# Nanobody mutations against a bacterial effector binding domain

The target is a bacterial transcription activator effector binding domain-containing protein.

Target sequence: MDRKTVEPMTVLYATQELTIPEVGRYAEKYLPELMAQAKQRDLKVVGPWVFISYQLPKNGKDRYRVEFCLPIAPADNPVAGAFPIKSLGQFSCAFVPYHGGLRQLFSQGYQPLVRDMVAAKMAFTGESREVYHAWNGPNSPDNRVEIQFGVA

Starting nanobody, numbered sequentially along the chain: EVQLVESGGGVVQPGGSLRLSCAASGFTISDAVMSWVRQAPGKGPEWVSSIIDLFDLTLYADSVKGRFTISRDNSKNTLYLQMNSLRPEDTALYYCARDKNFLSLSDFDVSSQGTLVTVSS

Folding the sequences together gives this model.
Amino acid sequence: MDRKTVEPMTVLYATQELTIPEVGRYAEKYLPELMAQAKQRDLKVVGPWVFISYQLPKNGKDRYRVEFCLPIAPADNPVAGAFPIKSLGQFSCAFVPYHGGLRQLFSQGYQPLVRDMVAAKMAFTGESREVYHAWNGPNSPDNRVEIQFGVA
Amino acid sequence: EVQLVESGGGVVQPGGSLRLSCAASGFTISDAVMSWVRQAPGKGPEWVSSIIDLFDLTLYADSVKGRFTISRDNSKNTLYLQMNSLRPEDTALYYCARDKNFLSLSDFDVSSQGTLVTVSS
């Protein structure tokens, strides 16, 4: 586990209330739509997909809010469209990399991060992020995901 | 109503073993972060162990690592603490609790009343 501050970014995004097992289905719905909107609105994509979770639940049954974010270059007067644009401020986090299929993301990706944060007595802010440095769909074994937990 | 009822406490000699049980009603234990906590006479509560099913993660205080094992049986909605190689300093009231979140380990919304474990000759 390491710590860092993620710099501010501008994102084109979709918001969904869902359960953990549903993330893959909604990613398959929203990611192509967000890419099409970026092309249609002439928005310059500048970074990997960022999935932001608000109050990640303790189980796969509780609903929570996820934002599927596409980082874009700032625009002074962006054209309105089907999906909103917002600025994200600085994000202080503890983070780890994960390589593999998403089925084991929680037991092998999140596990070492949560274990290390508990050992270090870190305070979770309730915002967490997954940065998809390599994204080939929710079931691909070739994904490279950076897991980030917000810290005070 | 949500309840946790523990059992399995008693008197044991140093080096002995006990298994504590904590039966849950009103919620499913696999949906929660579950912990064991102990309180020795004249001391404050001490976190012992937690299980976080979402991350396939068990956690232990340094004082009990290698001697204690937390587990759950979801078919019985029951949490367990297997305590081996018991020492006099393990003497305490032991209770189980449901954590409010997976990083706090001391912020519980439901607890059992406790079962006394006494380790002495």

All structures and binding effects described here come from computation rather than measurement.

## CDR2 and the target's helical face

The first mutant carries L57->F in the binder's second recognition loop, CDR2, and is a far poorer predicted binder than the starting design. L57 rests against Q111, V114 and R115 on a helical stretch of the target. With phenylalanine, the binder cannot be placed reliably, so its new contacts are unknown. A rigid ring may be too bulky for this spot. The starting design remains the running best.

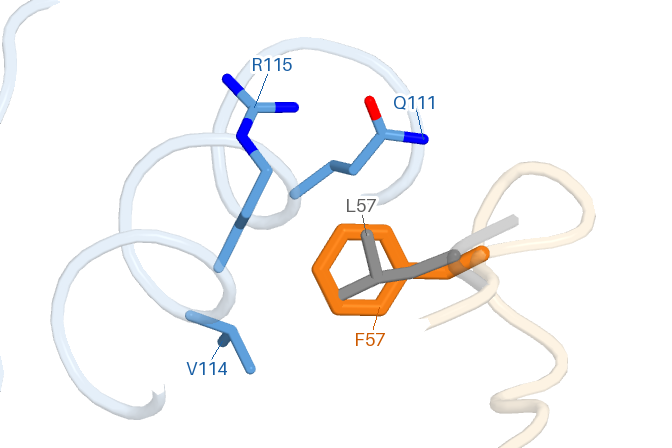
L57->F laid onto the earlier pose, with the old side chain gray, the new one orange and target residues Q111, V114 and R115 blue. These views use one predicted model apiece and draw its polar contacts as dashes; the text follows the consensus of the predictions, so the two can differ.

At the same position, L57->D scores far below the running best. Again no dependable complex emerges. Aspartate might seem a natural partner for target R115, but it gives up the nonpolar surface that leucine presents to V114. Taken with phenylalanine, it suggests that both shape and hydrophobicity matter here.

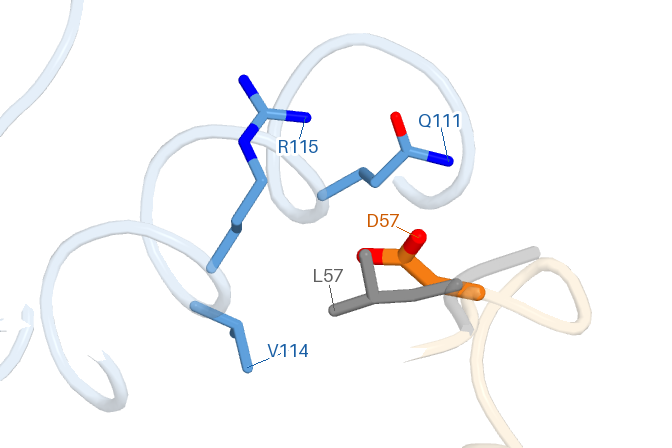
L57->D overlaid on the earlier pose beside target Q111, V114 and R115.

With L54->F, also in CDR2, predicted binding is much weaker. Binder L54 lies where the target's helical residues I20 and F106 meet its loop residues K58 and N59. The mutant has no trustworthy placement, perhaps because this junction accommodates a branched aliphatic side chain more easily than a broad ring.

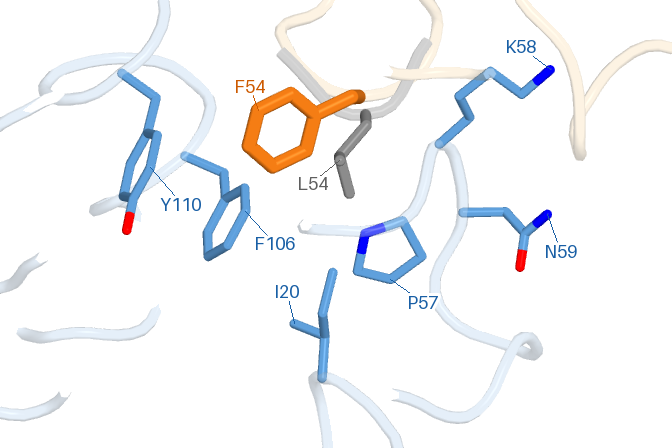
L54->F laid onto the earlier pose among target I20, K58, N59 and F106.

## CDR3, CDR2 and the surface from target K58 to F124

The double mutant L54->W and L103->Y comes out far behind in the prediction. In the running best, L54 fills the junction by target I20 and F106, while L103, in the binder's CDR3, leans on target F124 and F149. Both leucines become larger aromatics, and the binding arrangement becomes uncertain. Crowding is plausible at either site, but the effects cannot be separated.

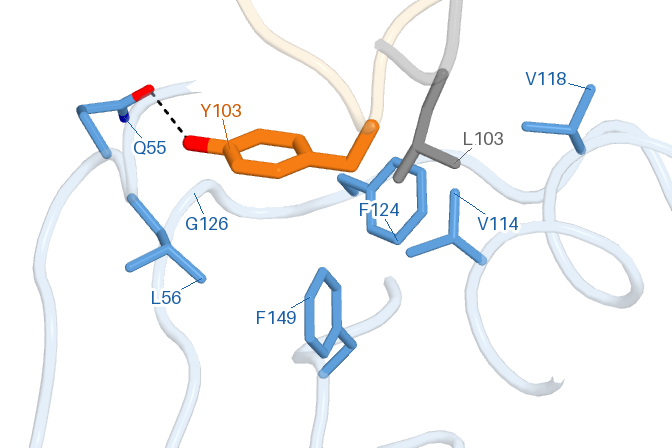
L103->Y with surrounding target residues, including V114, V118, F124 and F149.

Nearby in CDR3, N101->L is expected to hurt a great deal. Binder N101 only grazes target K58, yet the leucine mutant yields no reliable complex. So faint a contact does not explain so large a loss. One possibility is that this position needs a polar side chain, to face water or to maintain the loop's shape.

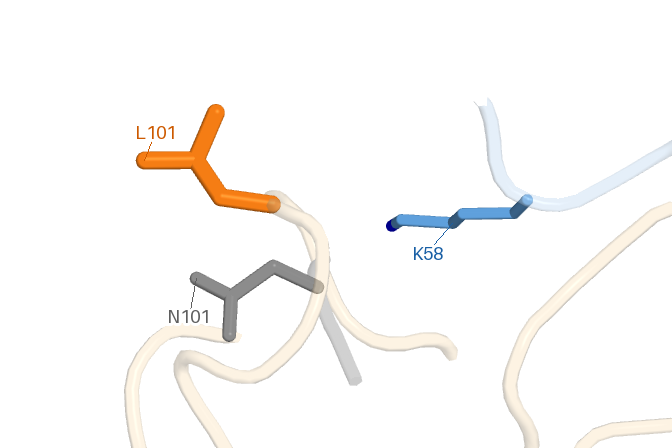
N101->L next to target K58.

The mutant F102->L is a better predicted binder and becomes the running best. Binder F102 lies against target F124 and F149, whereas L102 meets target L56 and K58. The smaller side chain thus changes partners, finding another leucine and a lysine, whose long carbon stem can also support nonpolar contact. This may let CDR3 sit more comfortably between the two patches. L102 is carried forward.

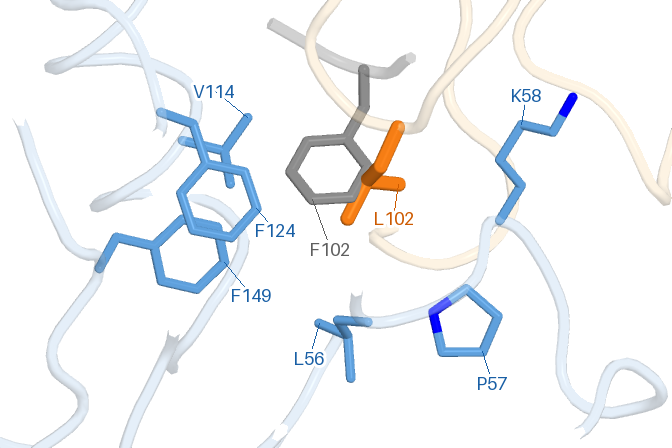
F102->L amid target L56, K58, F124 and F149.

At the end of CDR2, L59->H scores far below the new running best. Binder L59 covers R115 and V118 on the target's helical face, and no convincing placement is found with histidine. A polar ring is probably a poor substitute against valine and the carbon portion of arginine.

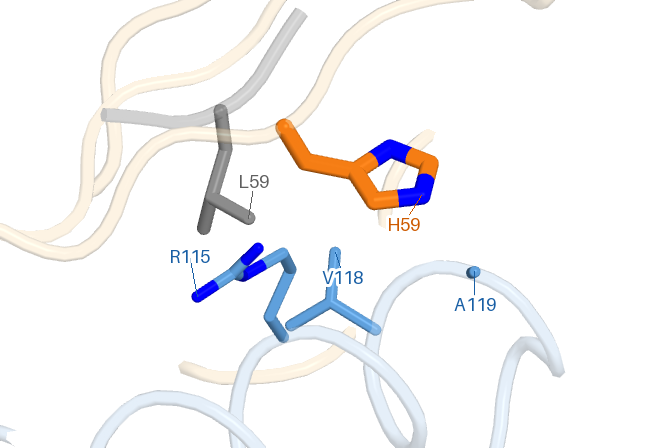
L59->H beside target R115, V118 and A119.

Combining L54->Y with F55->N makes predicted binding far weaker. Binder F55 nestles among target F106, Y110, Q111 and V114 and makes a backbone hydrogen bond to Q111. Asparagine cannot supply that broad aromatic surface, and tyrosine again puts a ring in the junction occupied by L54. The mutant's contacts are unresolved, and either mutation could account for the loss.

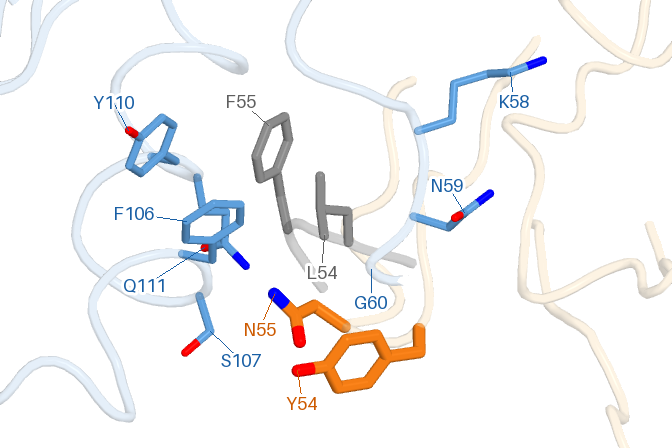
L54->Y and F55->N overlaid on the earlier pose near target K58, N59, F106, Y110 and Q111.

Back in CDR3, N101->E comes out ahead in the prediction and joins L102 in the running best. Where asparagine brushes target K58, glutamate brushes both Q55 and K58. These light contacts explain little by themselves. A negative charge near the lysine may provide some attraction without a defined salt bridge, and a preference for polarity would also fit the earlier result with leucine.

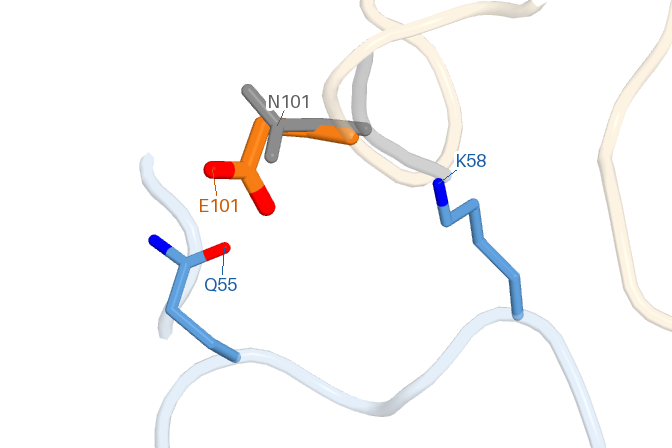
N101->E with target Q55 and K58.

## Polar contacts and their neighbors

The mutation S104->N leaves predicted binding about the same, so the running best keeps its serine. Binder S104 has no lasting contact with the target, while N104 touches target F124 and hydrogen-bonds to its backbone. A close approach between the positive charges of binder R98 and target K58 also disappears. These changes look favorable, but a new hydrogen bond may only repay the cost of taking its partners out of water.

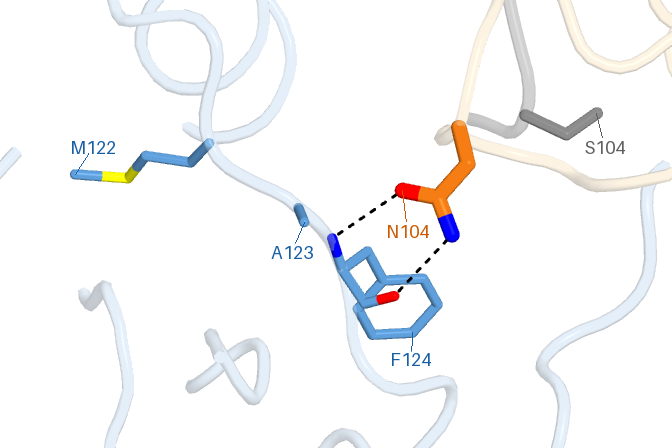
S104->N alongside target M122, A123 and F124.

Together, D31->L and L59->I give a much poorer predicted binder. D31, in the binder's CDR1, sits against target N59 and K61, with a backbone hydrogen bond to the former and a salt bridge to the latter. Leucine cannot form that salt bridge. Isoleucine keeps position 59 nonpolar but branches closer to the backbone, which could spoil the fit on target R115 and V118. The complex is too uncertain to inspect, and neither mutation can be singled out.

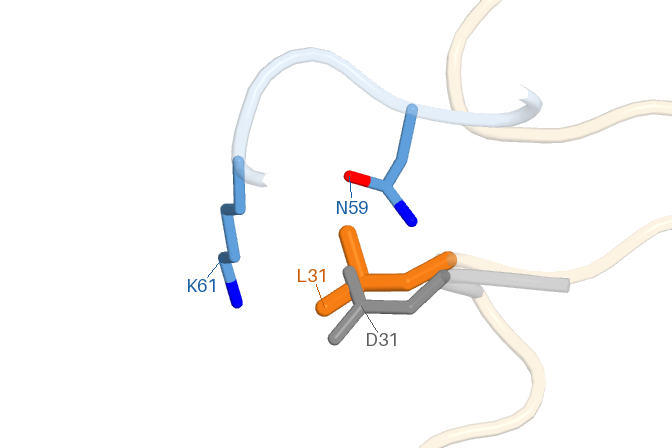
D31->L laid onto the earlier pose by target N59 and K61.

The pair D56->G and E101->D falls far behind the running best in the prediction. Binder D56 makes a backbone hydrogen bond to target Q111, and E101 lightly touches target Q55 and K58. Where the replacements would sit is unclear. Glycine may loosen CDR2, and aspartate keeps the charge at 101 with less reach, so either or both could be costly.

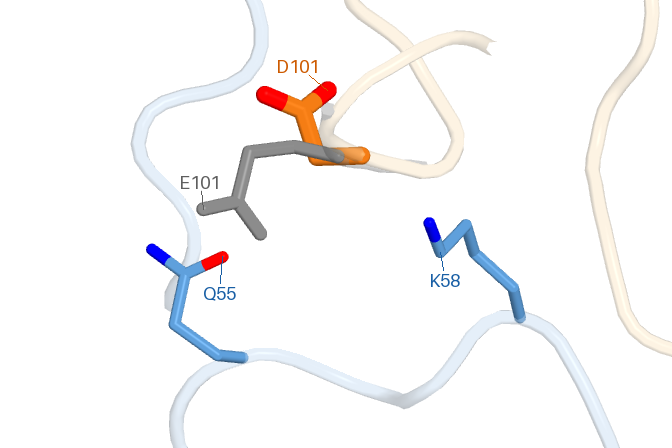
E101->D overlaid on the earlier pose near target Q55 and K58.

When L54->K accompanies E101->D, predicted binding is also much weaker. No reliable arrangement emerges. Lysine would put a positive charge where leucine meets the target's nonpolar I20 and F106, close to the already positive K58. That is a reasonable suspect, but E101->D appears in both this mutant and the previous one, and its own cost is unknown.

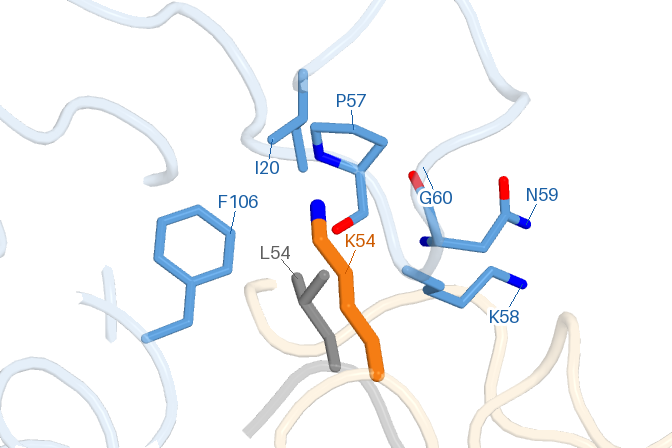
L54->K laid onto the earlier pose among target I20, K58, N59 and F106.

Near the start of CDR3, D99->K scores below the running best. Aspartate and lysine both make a backbone hydrogen bond to target K58, and the mutant even loses the close approach of binder R98 to that residue. The contacts therefore do not account for the decline. Reversing the charge between binder R98 and K100 may make the loop too positive to face a target lysine.

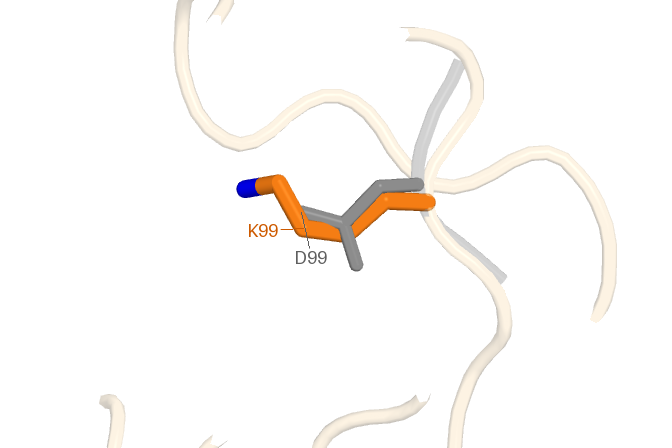
A close-up of D99->K, with no target residue near enough to be drawn.

## CDR3 beside target F124 and V118

The mutant with S104->N and S106->G is a better predicted binder, and both mutations enter the running best. As before, N104 gains contact with target F124 and a hydrogen bond to its backbone, and binder R98 is no longer close to target K58. Neither serine nor glycine at binder position 106 makes a steady contact with the target.

Because S104->N alone makes little difference on the same background, the gain appears to depend on S106->G, either by itself or in concert with N104. Glycine permits backbone angles that other residues disfavor, so it may help the loop settle against the target.

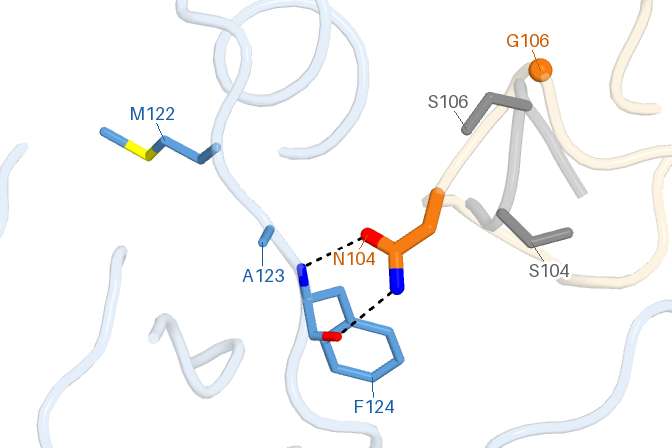
S104->N and S106->G with target M122, A123 and F124.

Making L102->I and L103->Q together is expected to hurt severely. In the running best, L102 touches target L56 and K58, and L103 occupies a hydrophobic patch formed by target V114, M117, F124 and F149. The mutant cannot be positioned with confidence. Burying a polar amide in that patch is likely to be costly, although the altered branching at 102 may also contribute.

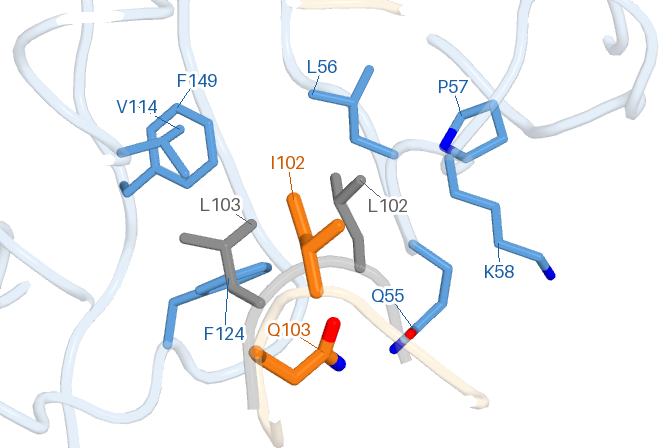
L102->I and L103->Q among target L56, K58, V114, F124 and F149.

With L105->E, the design scores far below the running best. Binder L105 rests on target V118, which binder L59 also touches, and the glutamate mutant has no dependable binding geometry. Valine offers nothing to compensate a charged group for lost water, which probably makes glutamate a poor neighbor.

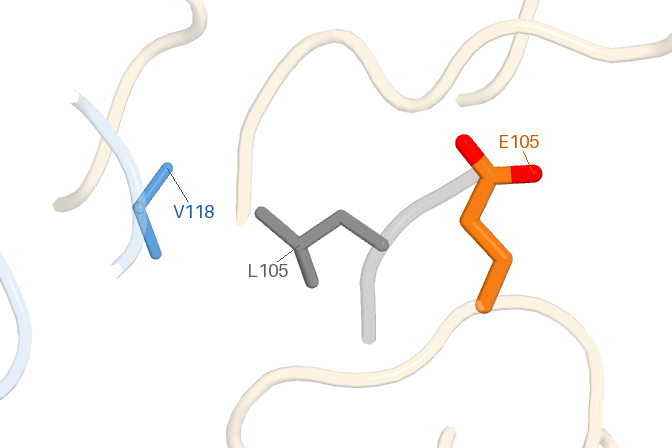
L105->E next to target V118.

## The interface as a whole

The overall best design carries N101->E, F102->L, S104->N and S106->G, all in CDR3. It is a far better predicted binder than the starting design, and its interface is modelled with confidence.

Final sequence: EVQLVESGGGVVQPGGSLRLSCAASGFTISDAVMSWVRQAPGKGPEWVSSIIDLFDLTLYADSVKGRFTISRDNSKNTLYLQMNSLRPEDTALYYCARDKELLNLGDFDVSSQGTLVTVSS

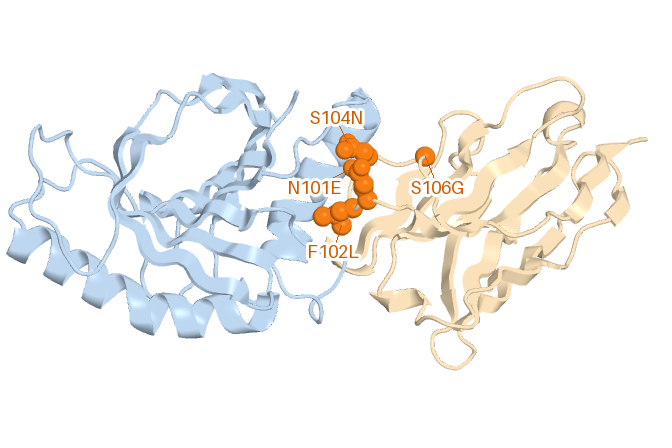
The final complex, with the target pale blue, the binder pale orange and the side chains that differ from the start shown as orange spheres.

The predictions favor a binder that covers the target's helical face with closely fitting nonpolar side chains. On the CDR2 side, that means leucines at binder positions 54, 57 and 59, with F55 against target F106 and Y110. In CDR3, it means leucine rather than phenylalanine at 102, toward target L56 and K58, along with L103 in the patch around target F124 and F149 and L105 on target V118. The case for F55 and L103 rests on their contacts and on double mutants, so it is less direct.

Around this core, the predictions favor acidic residues at binder positions 99 and 101, and probably 31, near the target loop bearing K58 and K61. They also favor N104, bonded to the backbone of target F124, when glycine occupies position 106. Binder D56, with its backbone hydrogen bond to target Q111, is sensible to keep, though its contribution is not isolated.

The changes to avoid, on these predictions, are aromatic rings in place of the leucines at 54, 57 and 59, a negative charge at 57 or 105, leucine at 101, and a positive charge at 99.